# Fitting a minibinder to a strand edge and a greasy patch on a deaminase

The site posed a mixed chemical problem. The exposed edge of a β-strand needed backbone hydrogen bonds in register, while the neighbouring patch of aromatic and aliphatic side chains needed covering without stranding the charged groups at its rim. The target was a CMP/dCMP-type deaminase domain-containing protein from Crocinitomicaceae, and the binder had 67 residues. Every structure and binding outcome here was computed, and none was measured in an assay.

Target sequence: MKHTLTVQYEIIEHWSELNEQEQLLVKKAQEASLKAYAPYSNFLVGASVLLQNGEIVTGNNQENIAYPSGLCAERVALFYVGANYPDQAVQTLVVVAKGTLVKPEDCISPCGSCRQVIAESEFRQKRPIRMILVAQNGRTFVFDKASDLLVFPFGMD

Starting binder: RKVTLTIEIDEEYPGYYIVRVHNRDDDDGSDRYMDLTIDPYGNIYDDDGYEYDADDLFDLIFDFISN

Predicted complex (target, then binder):
Amino acid sequence: MKHTLTVQYEIIEHWSELNEQEQLLVKKAQEASLKAYAPYSNFLVGASVLLQNGEIVTGNNQENIAYPSGLCAERVALFYVGANYPDQAVQTLVVVAKGTLVKPEDCISPCGSCRQVIAESEFRQKRPIRMILVAQNGRTFVFDKASDLLVFPFGMD
Amino acid sequence: RKVTLTIEIDEEYPGYYIVRVHNRDDDDGSDRYMDLTIDPYGNIYDDDGYEYDADDLFDLIFDFISN
């Protein structure tokens, strides 16, 4: 009858308070976002993925005039990982964005397709993916595992 | 600071769901609520009566946690 779900997350004033490896991931995601192809939204998204072996993979959004043909930053990075590091677990996923579509302090919402891909990646590898979502002003939202953020794609209640 | 998010879903009338999203700051105990109603067609209504499409639920919750 009543269903209850509880998630704990952390809000950090600025990503510069993250550890050095995570700060590197943020910087790499920011660099990747500058190369995004986003002429239709002007919303530049970058992603960085840390693998368990220490490798870092980046992605950025690639828009298309036929919207279904576009690819979000997270999927660009995660599909590259699947293609080139199929045996490596994803440890951390960082997402940054820049544009006027959201307030500077607001948490960046992963798109529906990205939520599904992230959820399956975590489930398949059987190890949590730490999620770090960086707002434009540097405010940072941290989830210890992607399922905490992405429980919504599978039956939000 | 750490925040605890709680989502409760209750069927108040057949096919109508009340969704209560509760956000509590674990350090100072302050909290916020967002109440949503989901009708039998999947439409979402907030406390002010604004209607959202069924696909907006995740975005509404995500916007809420951003405050």

In the starting model, the binder's first strand ran antiparallel to target residues H3 to I11, and its helix laid F58, I61, F62 and I65 across the patch. A script made each variant from the incumbent, meaning the best design at that point.

## Variant 1: V3→M

Relative to the starting design, V3→M was predicted to bind better. In the binder's first strand, methionine kept valine's backbone pairing with target Y9 and its contacts with target Y9 and I11. The longer, flexible side chain may have fitted that hydrophobic surface more closely. Elsewhere, binder E11 paired with the backbone of target M1, and binder D56 and D59 formed salt bridges to target R115. This variant became the incumbent.

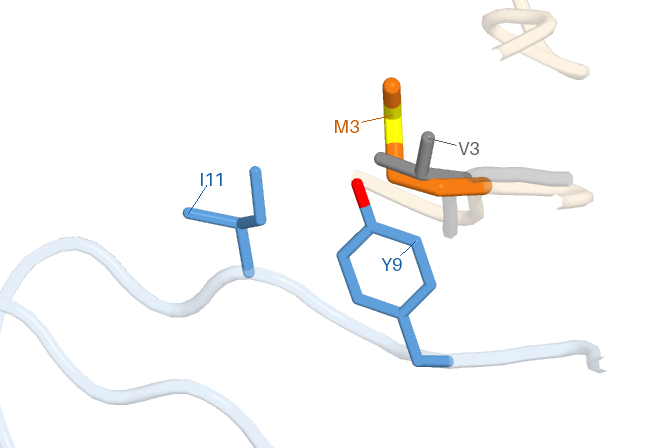
Binder V3→M beside target Y9 and I11, with the old side chain gray, the new one orange and target residues blue. Only one of the repeated predictions is pictured each time, with dashes for its possible hydrogen bonds; the discussion ignores those that don't recur across predictions.

## Variant 2: F58→H

The F58→H variant was predicted to be about as good a binder as the incumbent. From the helix, phenylalanine had rested against target R115, L149 and L150. Histidine gave up L150 but hydrogen-bonded to target S109, R115 and the L149 backbone, while the salt bridges from binder D56 and D59 disappeared. Polar gains plausibly offset the losses, and F58 stayed.

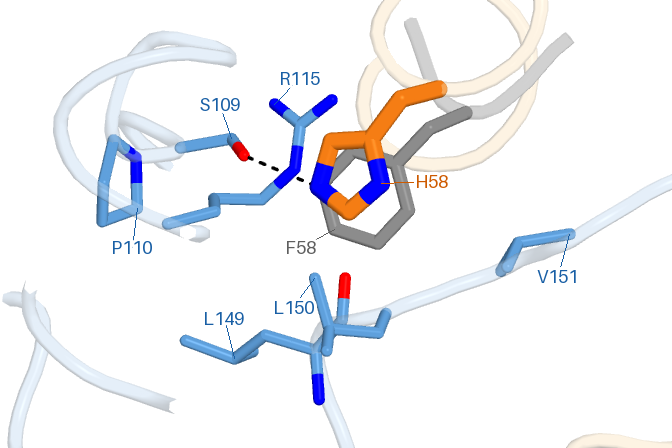
Binder F58→H among target S109, P110, R115, L149 and L150.

## Variant 3: D56→E

D56→E was predicted to reduce affinity. This helix aspartate had formed a salt bridge with target R115, whereas glutamate found no lasting partner. Binder D59 lost its bridge too, and binder I9 left target F152. The extra methylene may have misplaced an otherwise suitable charge, and the swap was dropped.

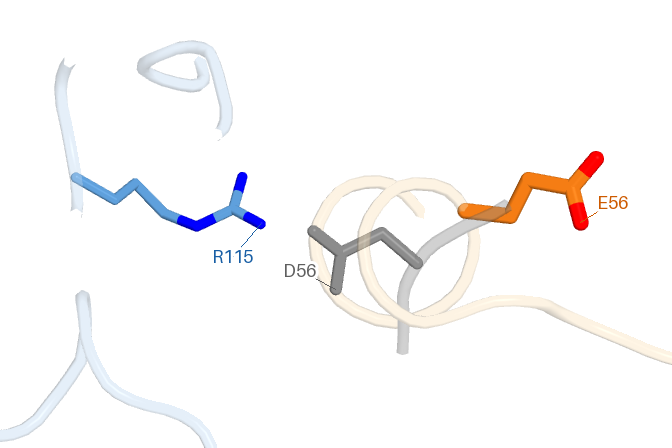
Binder D56→E near target R115.

## Variant 4: D10→W

D10→W yielded a binder modelled to grip about as firmly as the incumbent. Both side chains lay against target K2 from the first strand, so the large ring found no new partner. The bridge from binder D56 to target R115 vanished here too, suggesting that its loss alone need not be costly. D10 was retained.

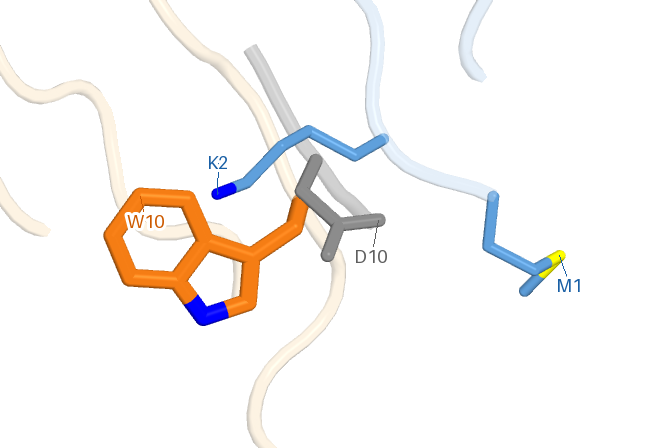
Binder D10→W next to target M1 and K2.

## Variant 5: L5→V and I9→M

For L5→V with I9→M, the prediction flagged a large loss of affinity. Binder L5 had paired with the backbone of target V7 and touched Y9, while binder I9 had paired with target H3 and touched F152 and P153. The variant could not be placed reliably, so there were no new contacts to read. Reshaping both strand residues may have unseated the strand, but neither swap could be blamed alone, and neither was kept.

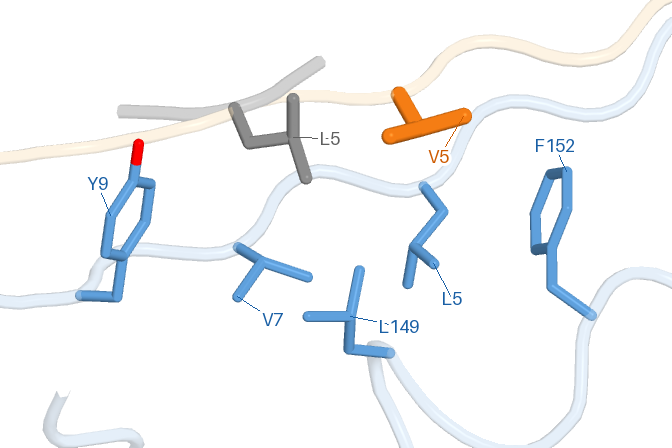
Binder L5→V, with the variant laid onto the earlier design's pose, near target V7, Y9, L149 and F152.

## Variant 6: L5→F and D56→G

With L5→F and D56→G, predicted engagement with the target faded sharply. Phenylalanine preserved the strand pairing and added side-chain contact with target V7, but binder I7 lost target F152. Glycine removed the bridge to target R115 and, being flexible, may have loosened the helix. The two effects could not be separated, and the incumbent stood.

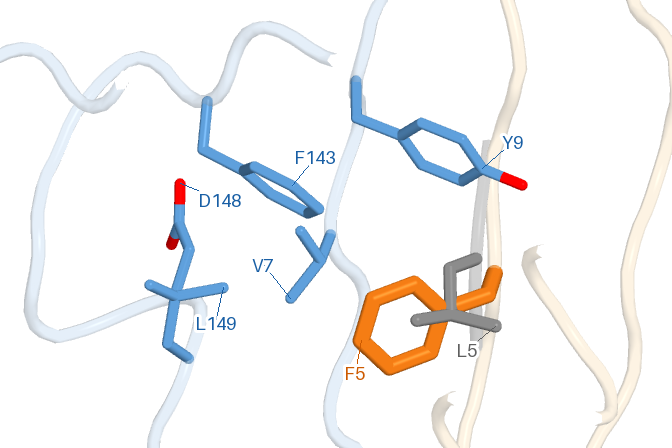
Binder L5→F among target V7, Y9, F143 and L149.

## Variant 7: R1→S

Relative to the incumbent, R1→S was computed to bind better. The binder's first residue paired with the backbone of target I11 before and after, so the contacts offered little explanation. Arginine had been close to target R139 in the starting model, and relief of charge repulsion was one tentative reading. S1 joined M3 in the new incumbent.

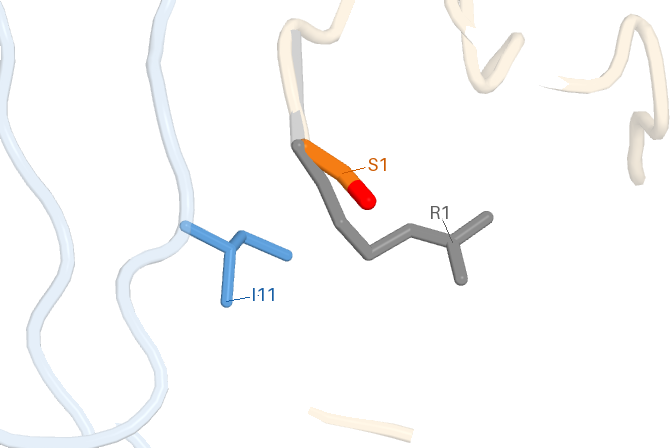
Binder R1→S beside target I11.

## Variant 8: F62→D and I65→L

The variant with F62→D and I65→L was a far worse binder in the prediction. From the helix, F62 had nestled among target C107, S109, L133, F143 and L149, whereas aspartate only grazed target F152. Position 65 shifted from target Y9 to F152. Replacing a ring with a carboxylate in a greasy hollow was the likeliest cause, although it was not tested alone. Both swaps were discarded.

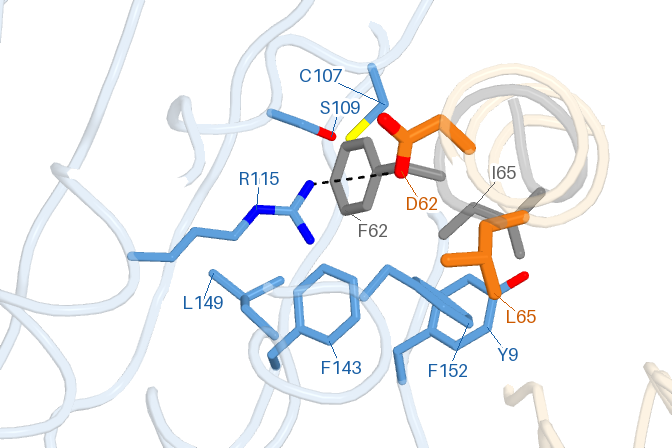
Binder F62→D and I65→L facing target Y9, C107, S109, F143, L149 and F152.

## Variant 9: I7→M

I7→M was predicted to roughly preserve affinity. Methionine held the strand pairing with target L5 and the contact with F152, and also reached target P153 and the L5 side chain. Binder S66 meanwhile lost touch with target D106. Either hydrophobic residue apparently served, and I7 remained.

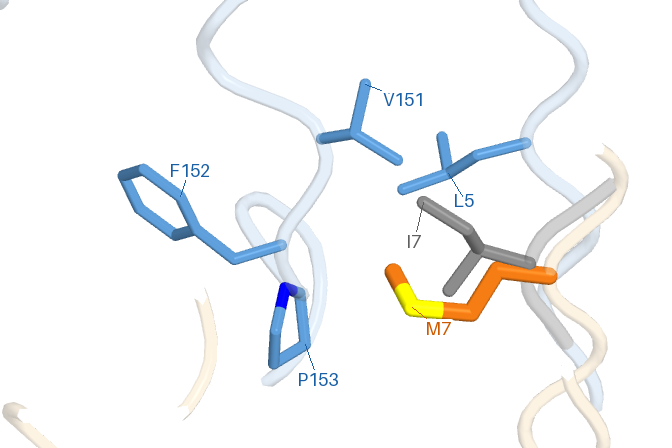
Binder I7→M among target L5, F152 and P153.

## Variant 10: T4→N

T4→N gave a weaker predicted grip than the incumbent's. Threonine had only brushed target T6, V7 and Q8, while asparagine made a hydrogen bond to Q8. That bond did not explain the decline, though threonine's greater preference for β-strands might. T4 was kept.

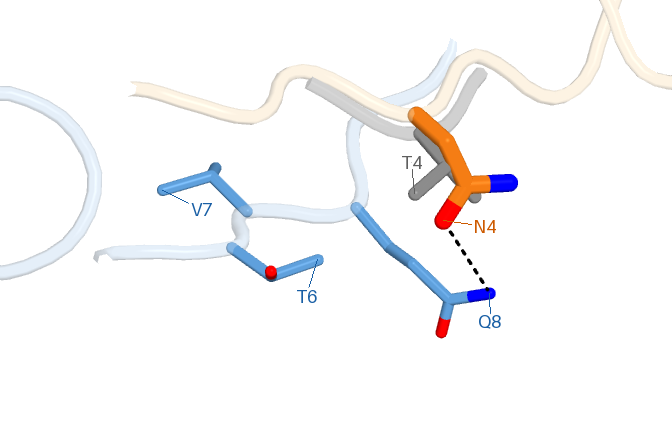
Binder T4→N opposite target T6, V7 and Q8.

## Variant 11: K2→F and I38→W

K2→F with I38→W drew a flag for a predicted loss of affinity. In the first strand, phenylalanine lay against target E10, where lysine had merely skimmed target Y9. In the third, tryptophan lost isoleucine's faint contact with target M156. Removing a positive charge near E10 may have hurt, but the pair left the cause unresolved and was set aside.

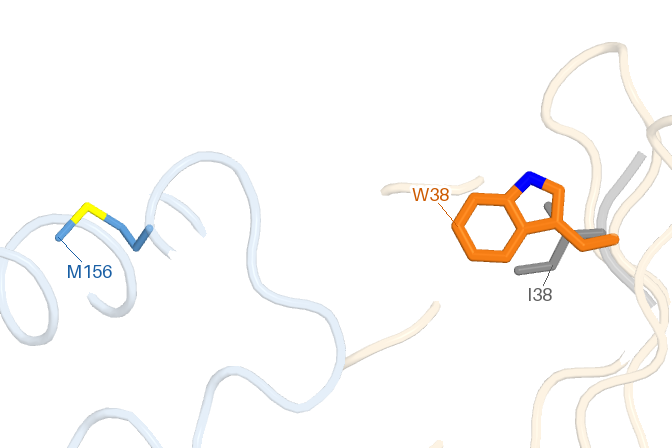
Binder I38→W near target M156.

## Variant 12: E11→L

With E11→L, modelled engagement with the target weakened. At the far end of the binder's first strand, glutamate had been only loosely associated with target M1. Leucine made a backbone hydrogen bond there, but binder E8 lost contact with target T4. These small shifts did not clearly account for the result, and E11 stayed.

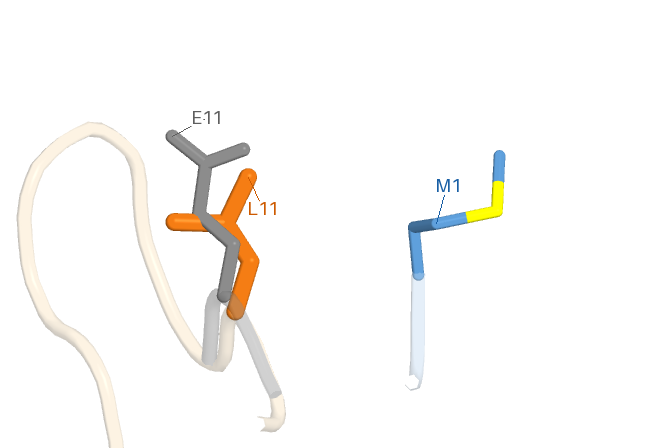
Binder E11→L beside target M1.

## Variant 13: E11→W

Relative to the incumbent, E11→W was predicted to bind worse. Tryptophan made the same backbone bond as leucine and spread over target M1, K2 and H3, yet binder E8 again left target T4 and binder F62 left target L133. Both replacements removed an acid near the target's positively charged N-terminal end, which may have mattered more than added contact. This swap was also dropped.

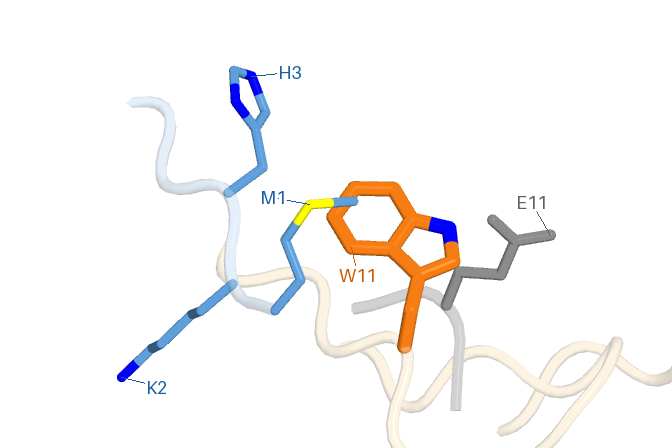
Binder E11→W against target M1, K2 and H3.

## Variant 14: S1→V and I9→Y

The variant with S1→V and I9→Y was computed to be a far worse binder. Binder S1 and I9 had paired with target I11 and H3, respectively, and I9 had also touched target F152. No dependable arrangement emerged for the new complex. The other variant that altered I9 had ended the same way, casting suspicion on that position, although each carried a second swap. The incumbent was unchanged.

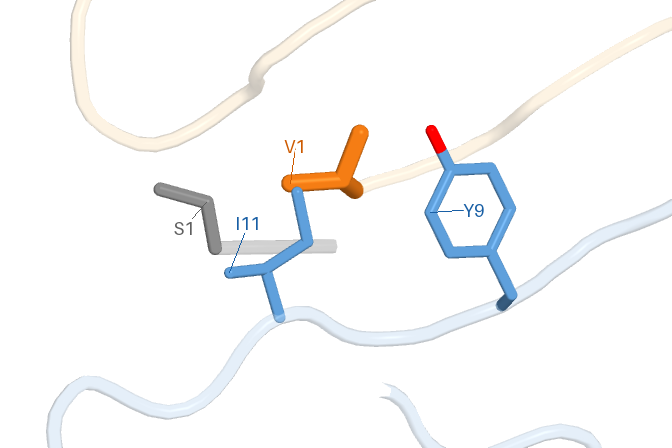
Binder S1→V, with the variant laid onto the earlier design's pose, near target Y9 and I11.

## Variant 15: N23→V and S66→Q

N23→V with S66→Q was predicted to enhance affinity. Valine, in the second strand, surrendered a hydrogen bond to target Y9 and scarcely met it. At the helix end, glutamine kept serine's hydrogen bonds to target C107 and R139 and its contact with D106, while adding close contact with C107 and F141. Binder I65 gained target F143 and a hydrogen bond to Y9, and binder D63 no longer sat near the like-charged target D106. The helix end seemed better seated, but the credit belonged to the pair, and both swaps were carried forward.

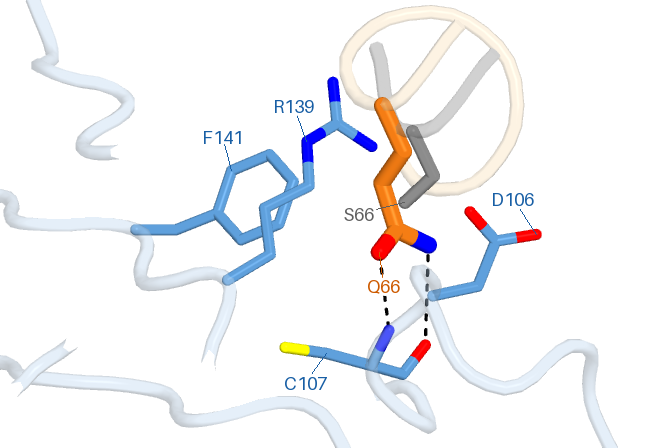
Binder S66→Q among target D106, C107, R139 and F141.

## Variant 16: M3→I and I65→L

M3→I with I65→L yielded a binder expected to grip less firmly. Isoleucine kept methionine's partners, target Y9 and I11. Leucine at 65 held on to Y9 but traded target F143 and F152 for F141, and binder L5 lost target Y9 and F152. Poorer packing where strand met helix was a plausible cause, though neither swap was isolated. M3 and I65 remained.

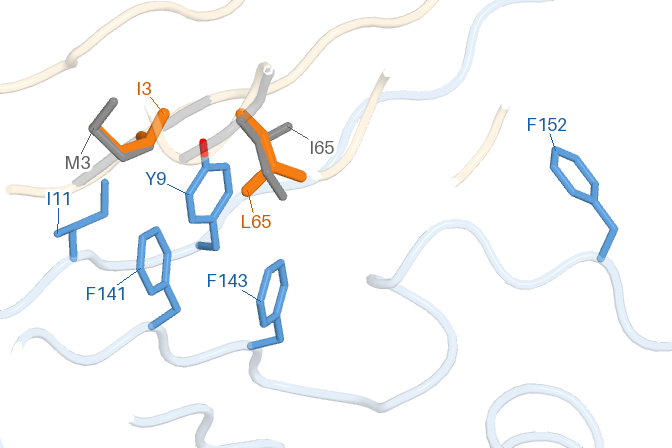
Binder M3→I and I65→L around target Y9, I11, F141, F143 and F152.

## Variant 17: F58→H

With F58→H in this newer background, predicted engagement remained about steady. Histidine kept target R115 and F152 and hydrogen-bonded to S109, but gave up P110 and L149, while binder D59 lost its own bond to S109. As before, this partly polar spot seemed to accept either ring, and F58 was retained.

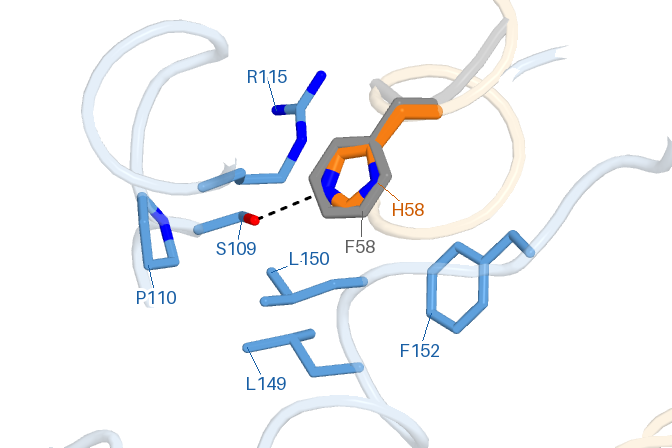
Binder F58→H near target S109, P110, R115, L149 and F152.

## The final design and what the target wanted

The best design was variant 15, carrying R1→S, V3→M, N23→V and S66→Q. It was predicted to bind far better than the starting design, with a confidently modelled interface.

Final binder: SKMTLTIEIDEEYPGYYIVRVHVRDDDDGSDRYMDLTIDPYGNIYDDDGYEYDADDLFDLIFDFIQN

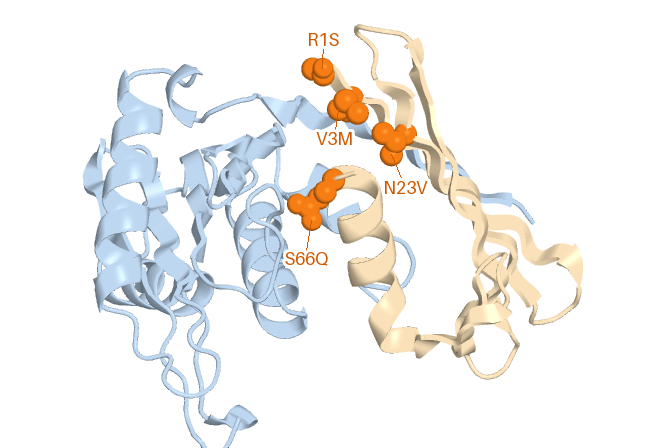
The whole final complex, with the target pale blue, the binder pale orange and the side chains that differ from the start as orange spheres.

The predictions favored a binder strand paired through its odd-numbered positions with target M1 to I11. Serine was preferred to arginine at binder position 1 and methionine to valine at 3, with leucine at 5, isoleucine or methionine at 7, and isoleucine at 9. Between them, threonine suited position 4, and binder K2 and E8 formed salt bridges with target E10 and K2, respectively.

On the helix, the models favored F62 in the hollow by target L133 and L149, I61 and I65 against target F152, and either phenylalanine or histidine at 58. Aspartate was preferred at 56, and Q66 was favored in company with V23. The predictions argued against hydrophobic replacements for binder E11 and, less directly because the swaps came in pairs, against a charge at 62, leucine at 65, or reshaping positions 5 and 9. An added hydrogen bond or a larger side chain did not by itself mean better predicted binding.